Designing a minibinder against a SpoVT-AbrB domain protein

The target was a SpoVT-AbrB domain-containing protein from the archaeal family Desulfurococcaceae, and the binder was a helical miniprotein of 71 residues.

Target sequence: MSQESKETGGSKPDINKLLAIVPPASELKKKETSIKEKRIRVQFDSSLDPSKMKIPTELAKMLGIKEGDTVELVVAGKKKFTYTATLFESSDTNVVYAHPDELARQGVANNSIATVRRVH

Starting binder: QSKQDVINILLDWYNESPDFREDAKDVFRGRGGGDDDDDAVDAYFRAAEDLYDRRGLKNPEEIAAALARYR

Computed backbone of the complex, before any changes:
Amino acid sequence: MSQESKETGGSKPDINKLLAIVPPASELKKKETSIKEKRIRVQFDSSLDPSKMKIPTELAKMLGIKEGDTVELVVAGKKKFTYTATLFESSDTNVVYAHPDELARQGVANNSIATVRRVH
Amino acid sequence: QSKQDVINILLDWYNESPDFREDAKDVFRGRGGGDDDDDAVDAYFRAAEDLYDRRGLKNPEEIAAALARYR
Repeated sequence: MSQESKETGGSKPDINKLLAIVPPASELKKKETSIKEKRIRVQFDSSLDPSKMKIPTELAKMLGIKEGDTVELVVAGKKKFTYTATLFESSDTNVVYAHPDELARQGVANNSIATVRRVH
Repeated sequence: QSKQDVINILLDWYNESPDFREDAKDVFRGRGGGDDDDDAVDAYFRAAEDLYDRRGLKNPEEIAAALARYR
């Protein structure tokens, strides 16, 4: 009886992982591709209609979101919230704004990290 | 460097670099009580903010390096 070497398939005596703490700048410049969701910060704005989310125009363009589209905000704990997009010009394209009432009630803190995506 | 600026740099890296994205997810995968990538990423960025606030790390490279050692 023989024990075939199981390490042949699972044994990878390689060190082909280069330590890279920070991505190279050339990799970062590939961001022009369309994406369907993005990690962002959500900040509270009580002046907004509770059904609306302010999204920077450049972020919306990256996600294919147009004025009035339905968008989804996903946060930790599998919490999902639906908004109508309203676009605005902003120098900070990693921040969206939403009314605090429902978010705070569900335990979402101001300036939380979340994912935004277009629903259709 | 404000905290918002530092976190925005980390967000840019996450969103633009597949390697960084997978590394960030791996730091806390399975540790926050759930296996969901959203939970792991939330834990990553909460830890990044904590390093900024509590440890005074203002450099996003330092923060990313510190978090990479958690794995």

The site on the target included strand residues K38 to R41, V74 to A76, K78, N111 and I113, along with loop residues G77, D92 and N94. It also took in a stretch of helix and loop bearing I21, V22, P23 and L28. The starting binder had no reliably predicted position on the target. All the structures and effects below are predictions from a structural model, plausible but never checked by experiment. Each round mutated the incumbent, meaning the best design so far, and was judged against it.

Round 1. The pair L11E and N15D was predicted to weaken binding. Both mutations put acids on the binder's first helix, one replacing a hydrophobic side chain and the other a neutral amide. Neither design could be placed on the target with confidence, so no contact explained the result, and the starting design stayed.

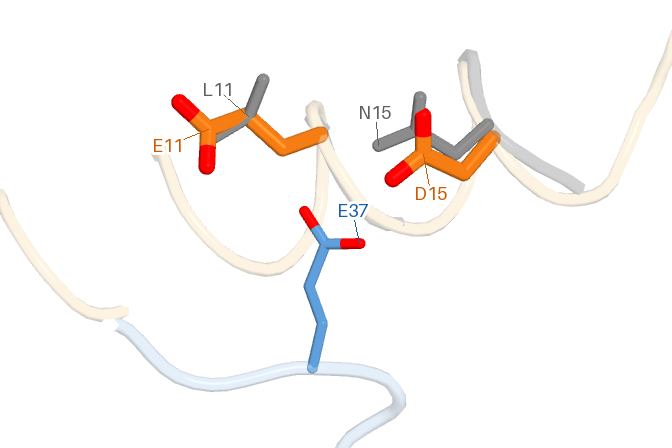
Binder mutations L11E and N15D near target E37, with the old binder laid onto the new pose, old side chains in gray, new ones in orange and target residues in blue. Each close-up shows one of several predicted models, with close polar atoms joined by dashes; the text counts only contacts that most of the models share.

Round 2. N15W gave a design that was inferior by the score, and it was dropped. A small polar side chain on helix 1 became a bulky aromatic one. The binding mode was uncertain both before and after, which left the cause open.

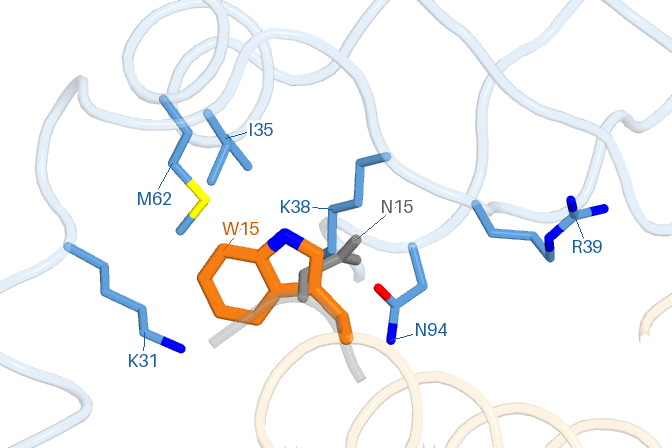
Binder mutation N15W with target K31, I35, K38, R39, M62 and N94.

Round 3. With W13F and E16N, the design was expected to be a weaker binder. These mutations shrank an aromatic side chain and removed a negative charge on helix 1. There was still no dependable pose to interpret, and neither change could be blamed individually. Both were discarded.

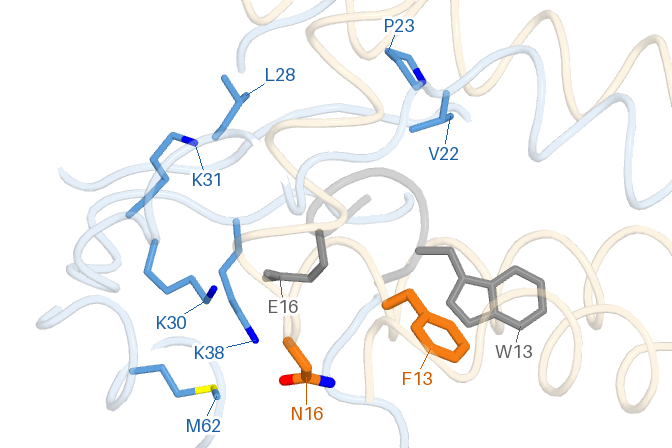
Binder mutations W13F and E16N with target residues including V22, P23, L28 and K38.

Round 4. E49Q, on helix 3, was predicted to strengthen binding and produced a new incumbent. The binder now took up a defined position, in which its Q49 just grazed target N111. So light a contact hardly explained the gain. Removing the negative charge may have mattered more than anything the glutamine added.

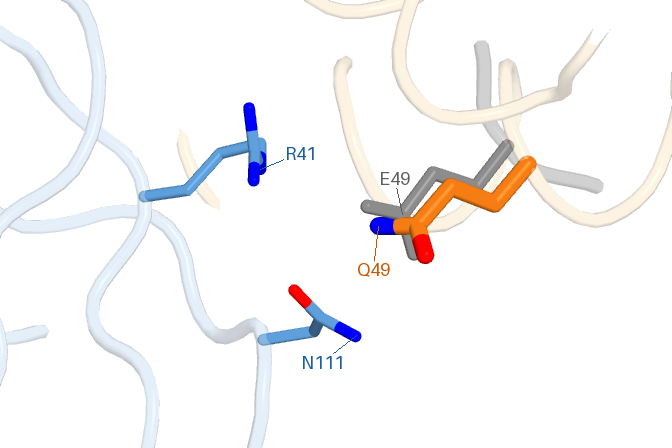
Binder mutation E49Q with target R41 and N111.

Round 5. G34D left predicted binding about the same and was not kept. This binder loop position made no lasting contact with the target as either glycine or aspartate. The pose shifted, but the added acid found no steady partner.

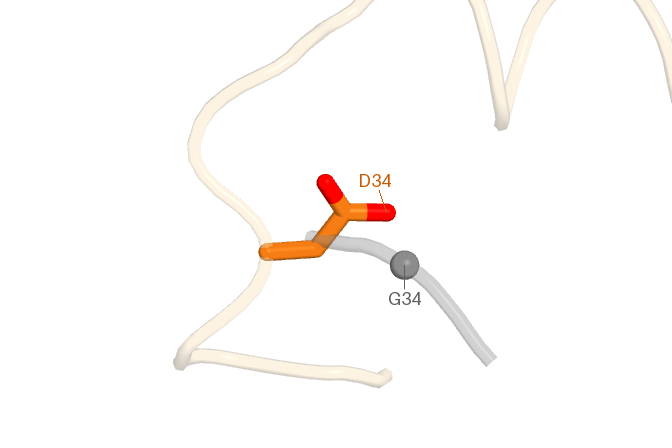
Binder mutation G34D, with the old binder laid onto the new pose and no target residue near enough to draw.

Round 6. N15L was far inferior by the score. In the incumbent, binder N15 lay against target K38 and R39 and hydrogen-bonded to the backbone of R39. Leucine is similar in size, but its side chain cannot make that bond, and the variant lost its defined pose. This suggested that the position needed the amide's particular hydrogen bonding, in keeping with the earlier results for tryptophan and, less cleanly, aspartate. The asparagine stayed.

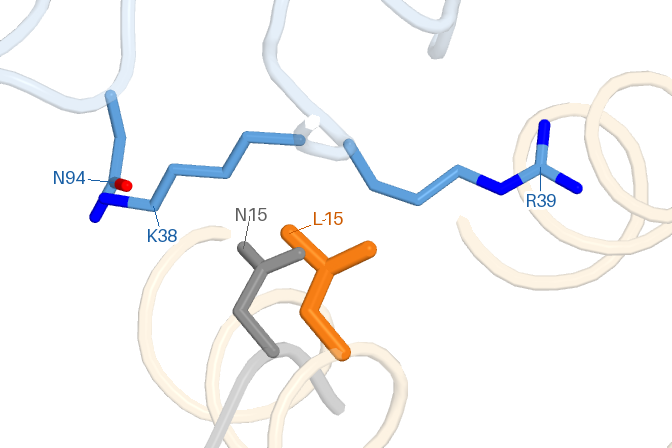
Binder mutation N15L, laid onto the earlier design's pose, with target K38, R39 and N94.

Round 7. The I9T variant was expected to be a stronger binder, and it became the incumbent. Neither isoleucine nor threonine at this helix 1 position touched the target consistently. The gains appeared elsewhere: binder Q4 formed a hydrogen bond to target D92, and binder A68 settled against target I21. The effect was presumably indirect, perhaps a small change in how the helices sat.

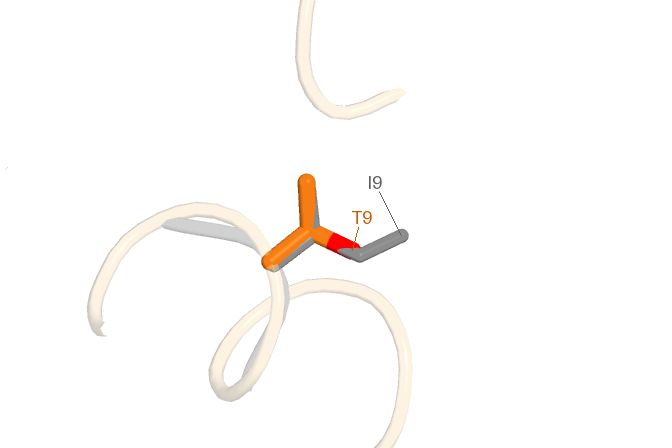
Binder mutation I9T, with the old binder laid onto the new pose and no target residue within drawing range.

Round 8. D38S, on helix 3, was predicted to weaken binding greatly and was rejected. Binder D38 had formed a salt bridge with target R39, whereas serine offered that arginine only a hydrogen bond. The salt bridge from binder D36 to target K78 also disappeared, as did the hydrogen bond from binder D39 to the backbone of target G77. The charge pair at position 38 probably helped hold this whole acidic stretch in place.

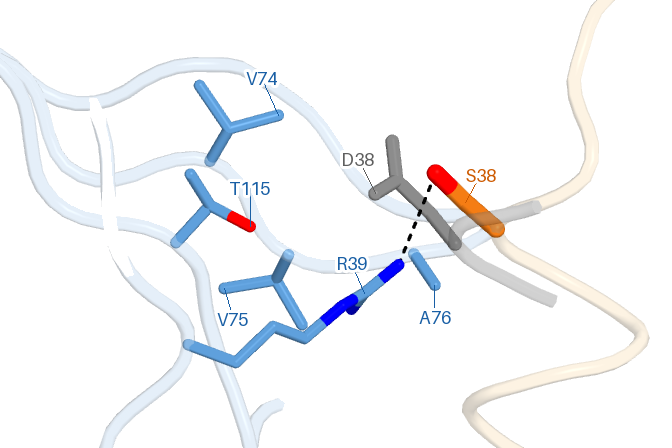
Binder mutation D38S with target R39, V74, V75, A76 and T115.

Round 9. Combining N15D with D38L gave a design far inferior by the score, so the incumbent stood. Both original residues had engaged target R39, binder N15 through a hydrogen bond to its backbone and binder D38 through a salt bridge. Aspartate lacks the amide's hydrogen bond donor, and leucine has no charge. The variant could not be placed reliably, though this round could not divide the damage between the mutations.

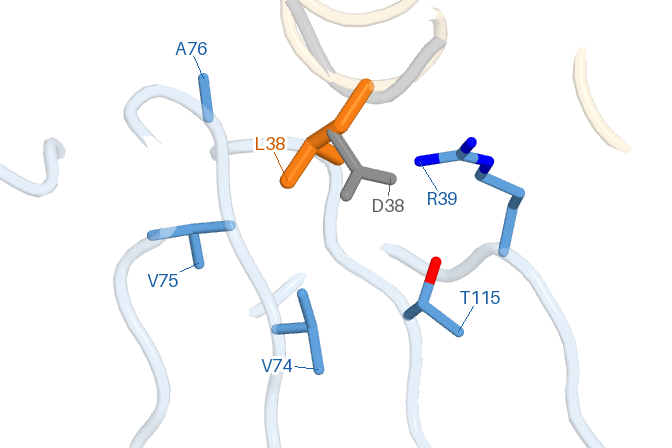
Binder mutation D38L, laid onto the earlier design's pose, with target R39, V74, V75, A76 and T115.

Round 10. D38V on its own was expected to make a much weaker binder and was set aside. The salt bridge to target R39 was lost, and no convincing pose remained. Target V74, V75 and A76 might have made a hydrophobic residue look reasonable here, but serine and valine together pointed to a need for the negative charge.

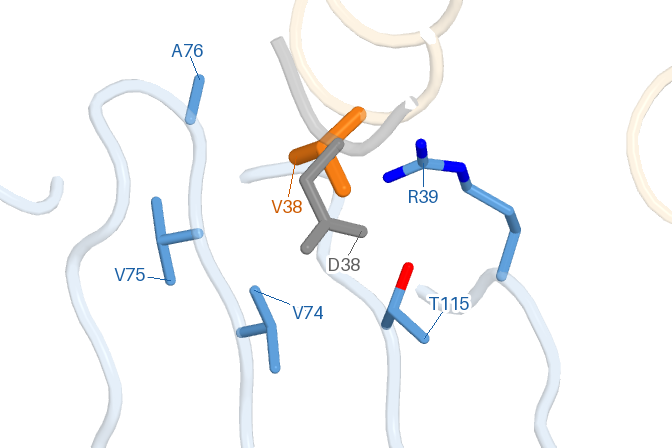
Binder mutation D38V with target R39, V74, V75, A76 and T115.

Round 11. A68L, on helix 4, came out about level by the score. Leucine rested against target I21 as alanine had, while binder Q4 lost its hydrogen bond to target D92. The larger hydrophobic side chain was tolerated but brought no net benefit, so alanine was retained.

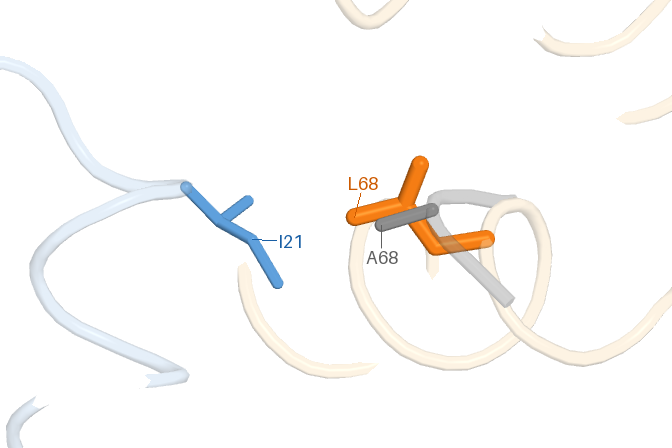
Binder mutation A68L with target I21.

Round 12. Together, E22K and Q49T were superior by the score, and both were carried forward. Binder position 22, on helix 2, had no persistent target contact with either charge. At binder position 49, threonine gave up the glutamine's faint contact with target N111. The contacts did not account for the improvement, and neither mutation could be credited alone, but touching N111 from this position was evidently dispensable.

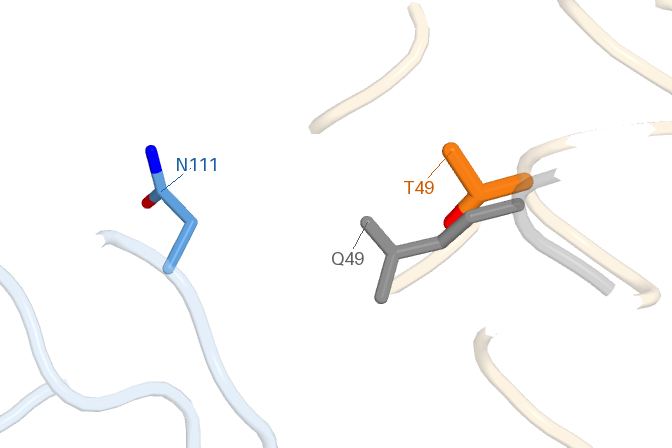
Binder mutation Q49T with target N111.

Round 13. F45V was predicted to weaken binding sharply. On helix 3, binder F45 had pressed against target I113, and with valine the binder no longer had a well-defined placement. Valine is also hydrophobic, so the likely problem was its shorter reach, possibly compounded by its poorer fit in a helix. Phenylalanine was kept.

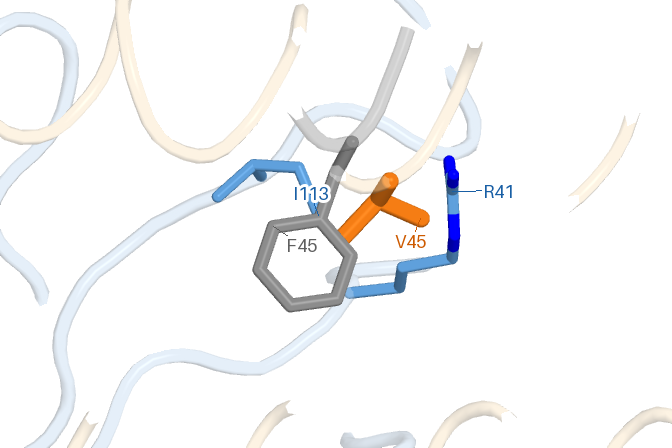
Binder mutation F45V with target R41 and I113.

Round 14. Q4N, near the start of helix 1, was expected to give a stronger binder and joined the incumbent. Glutamine had leaned on target R41 and hydrogen-bonded to target D92. Asparagine stayed against R41 but traded the D92 bond for hydrogen bonds to target R41 and N111. Shortening the side chain by a methylene apparently put the same amide group within reach of better partners.

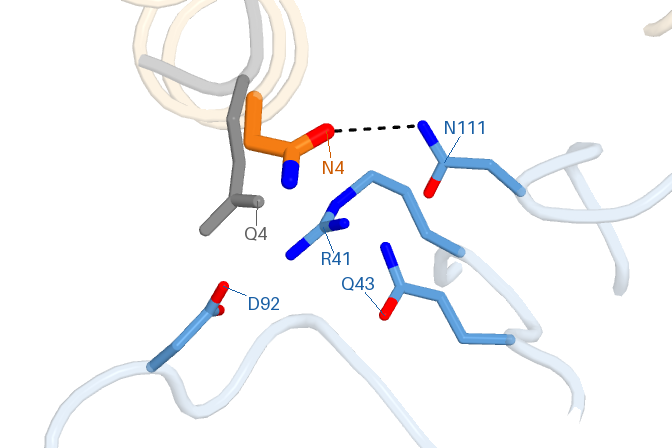
Binder mutation Q4N with target R41, Q43, D92 and N111.

Round 15. By the score, N8Y was far inferior, and it was discarded. Binder N8, a helical turn along from N4, had hydrogen-bonded to target R41 and D92 while sitting against target N94. The tyrosine variant had no trustworthy pose. Its large ring probably could neither fit this polar spot nor reproduce the compact donor and acceptor arrangement of an amide.

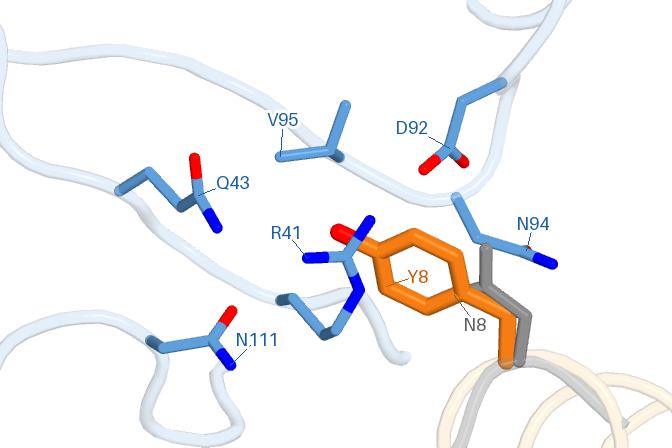
Binder mutation N8Y, laid onto the earlier design's pose, with target residues including R41, D92 and N94.

Round 16. A64K, on helix 4, made no appreciable difference to predicted binding and was not adopted. Alanine had only brushed target I21, and lysine found no regular partner. The pose shifted, and binder W13 lost its contacts with target V22, P23 and L28. That this cost so little suggested the hydrophobic patch was a secondary part of the interface.

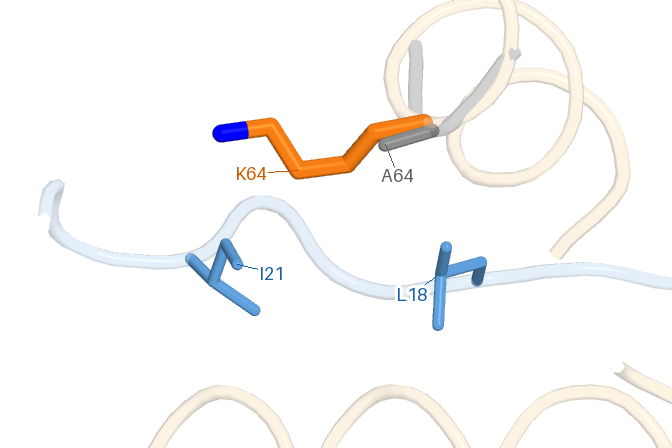
Binder mutation A64K, with the old binder laid onto the new pose, beside target L18 and I21.

Round 17. The D37E variant was expected to bind about as well as the incumbent, which stayed. On helix 3, binder D37 had scarcely reached target R39, while the longer glutamate formed a salt bridge with it. Meanwhile binder L11 lost contact with target N94. The changes may have cancelled, or another acid may have had little to offer an arginine already paired with binder D38.

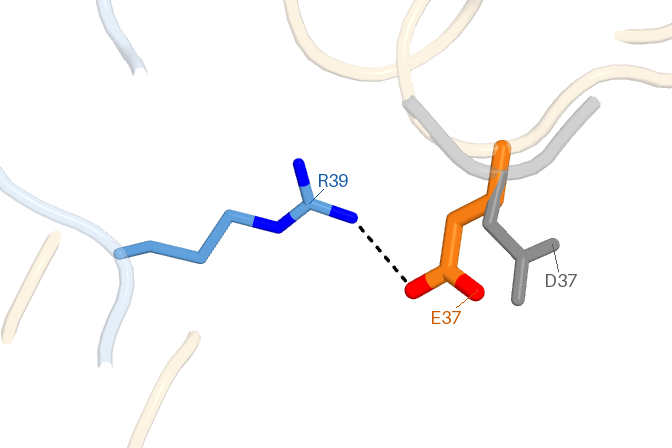
Binder mutation D37E with target R39.

The best design overall came from round 14 and carried Q4N, I9T, E22K and E49T, the last by way of glutamine. It was far superior to the start by the score and had a confidently predicted interface.

Final binder: QSKNDVINTLLDWYNESPDFRKDAKDVFRGRGGGDDDDDAVDAYFRAATDLYDRRGLKNPEEIAAALARYR

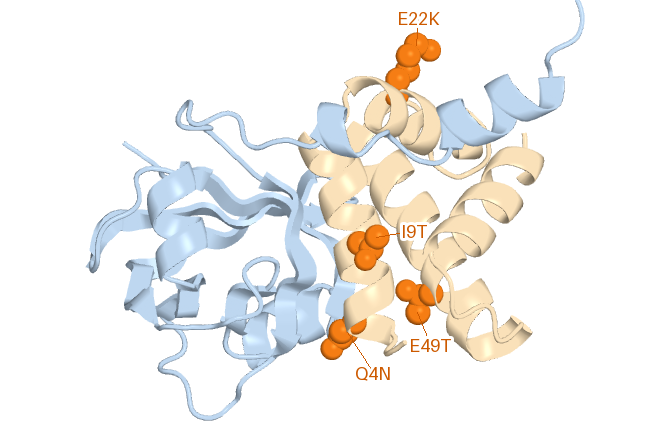
The whole final complex, with the target in pale blue, the binder in pale orange and the side chains that differ from the start as orange spheres.

Taken together, the predictions favored a binder that laid helix 1 along target K38 to R41, with small amides at binder positions 4, 8 and 15. N4 bonded to target R41 and N111, N8 to target R41 and D92, and N15 to the backbone of target R39. They also favored an acid at binder position 38 to pair with R39, supported by binder D36 at target K78 and binder D39 at target G77. Binder position 45 appeared to need a large hydrophobic side chain, such as phenylalanine, against target I113. Binder I7, L11, Y14 and V41 supplied further packing around the target arginines, although none was mutated alone.

Outside that core, the predictions favored threonine over isoleucine at binder position 9 and a neutral residue over glutamate at 49. Larger side chains facing target I21 brought no gain, nor did adding an acid at binder position 34 or lengthening the one at 37. The binder changes to avoid, on these predictions, were hydrophobic or aromatic replacements for N8 and N15, removing the charge of D38, and shrinking F45.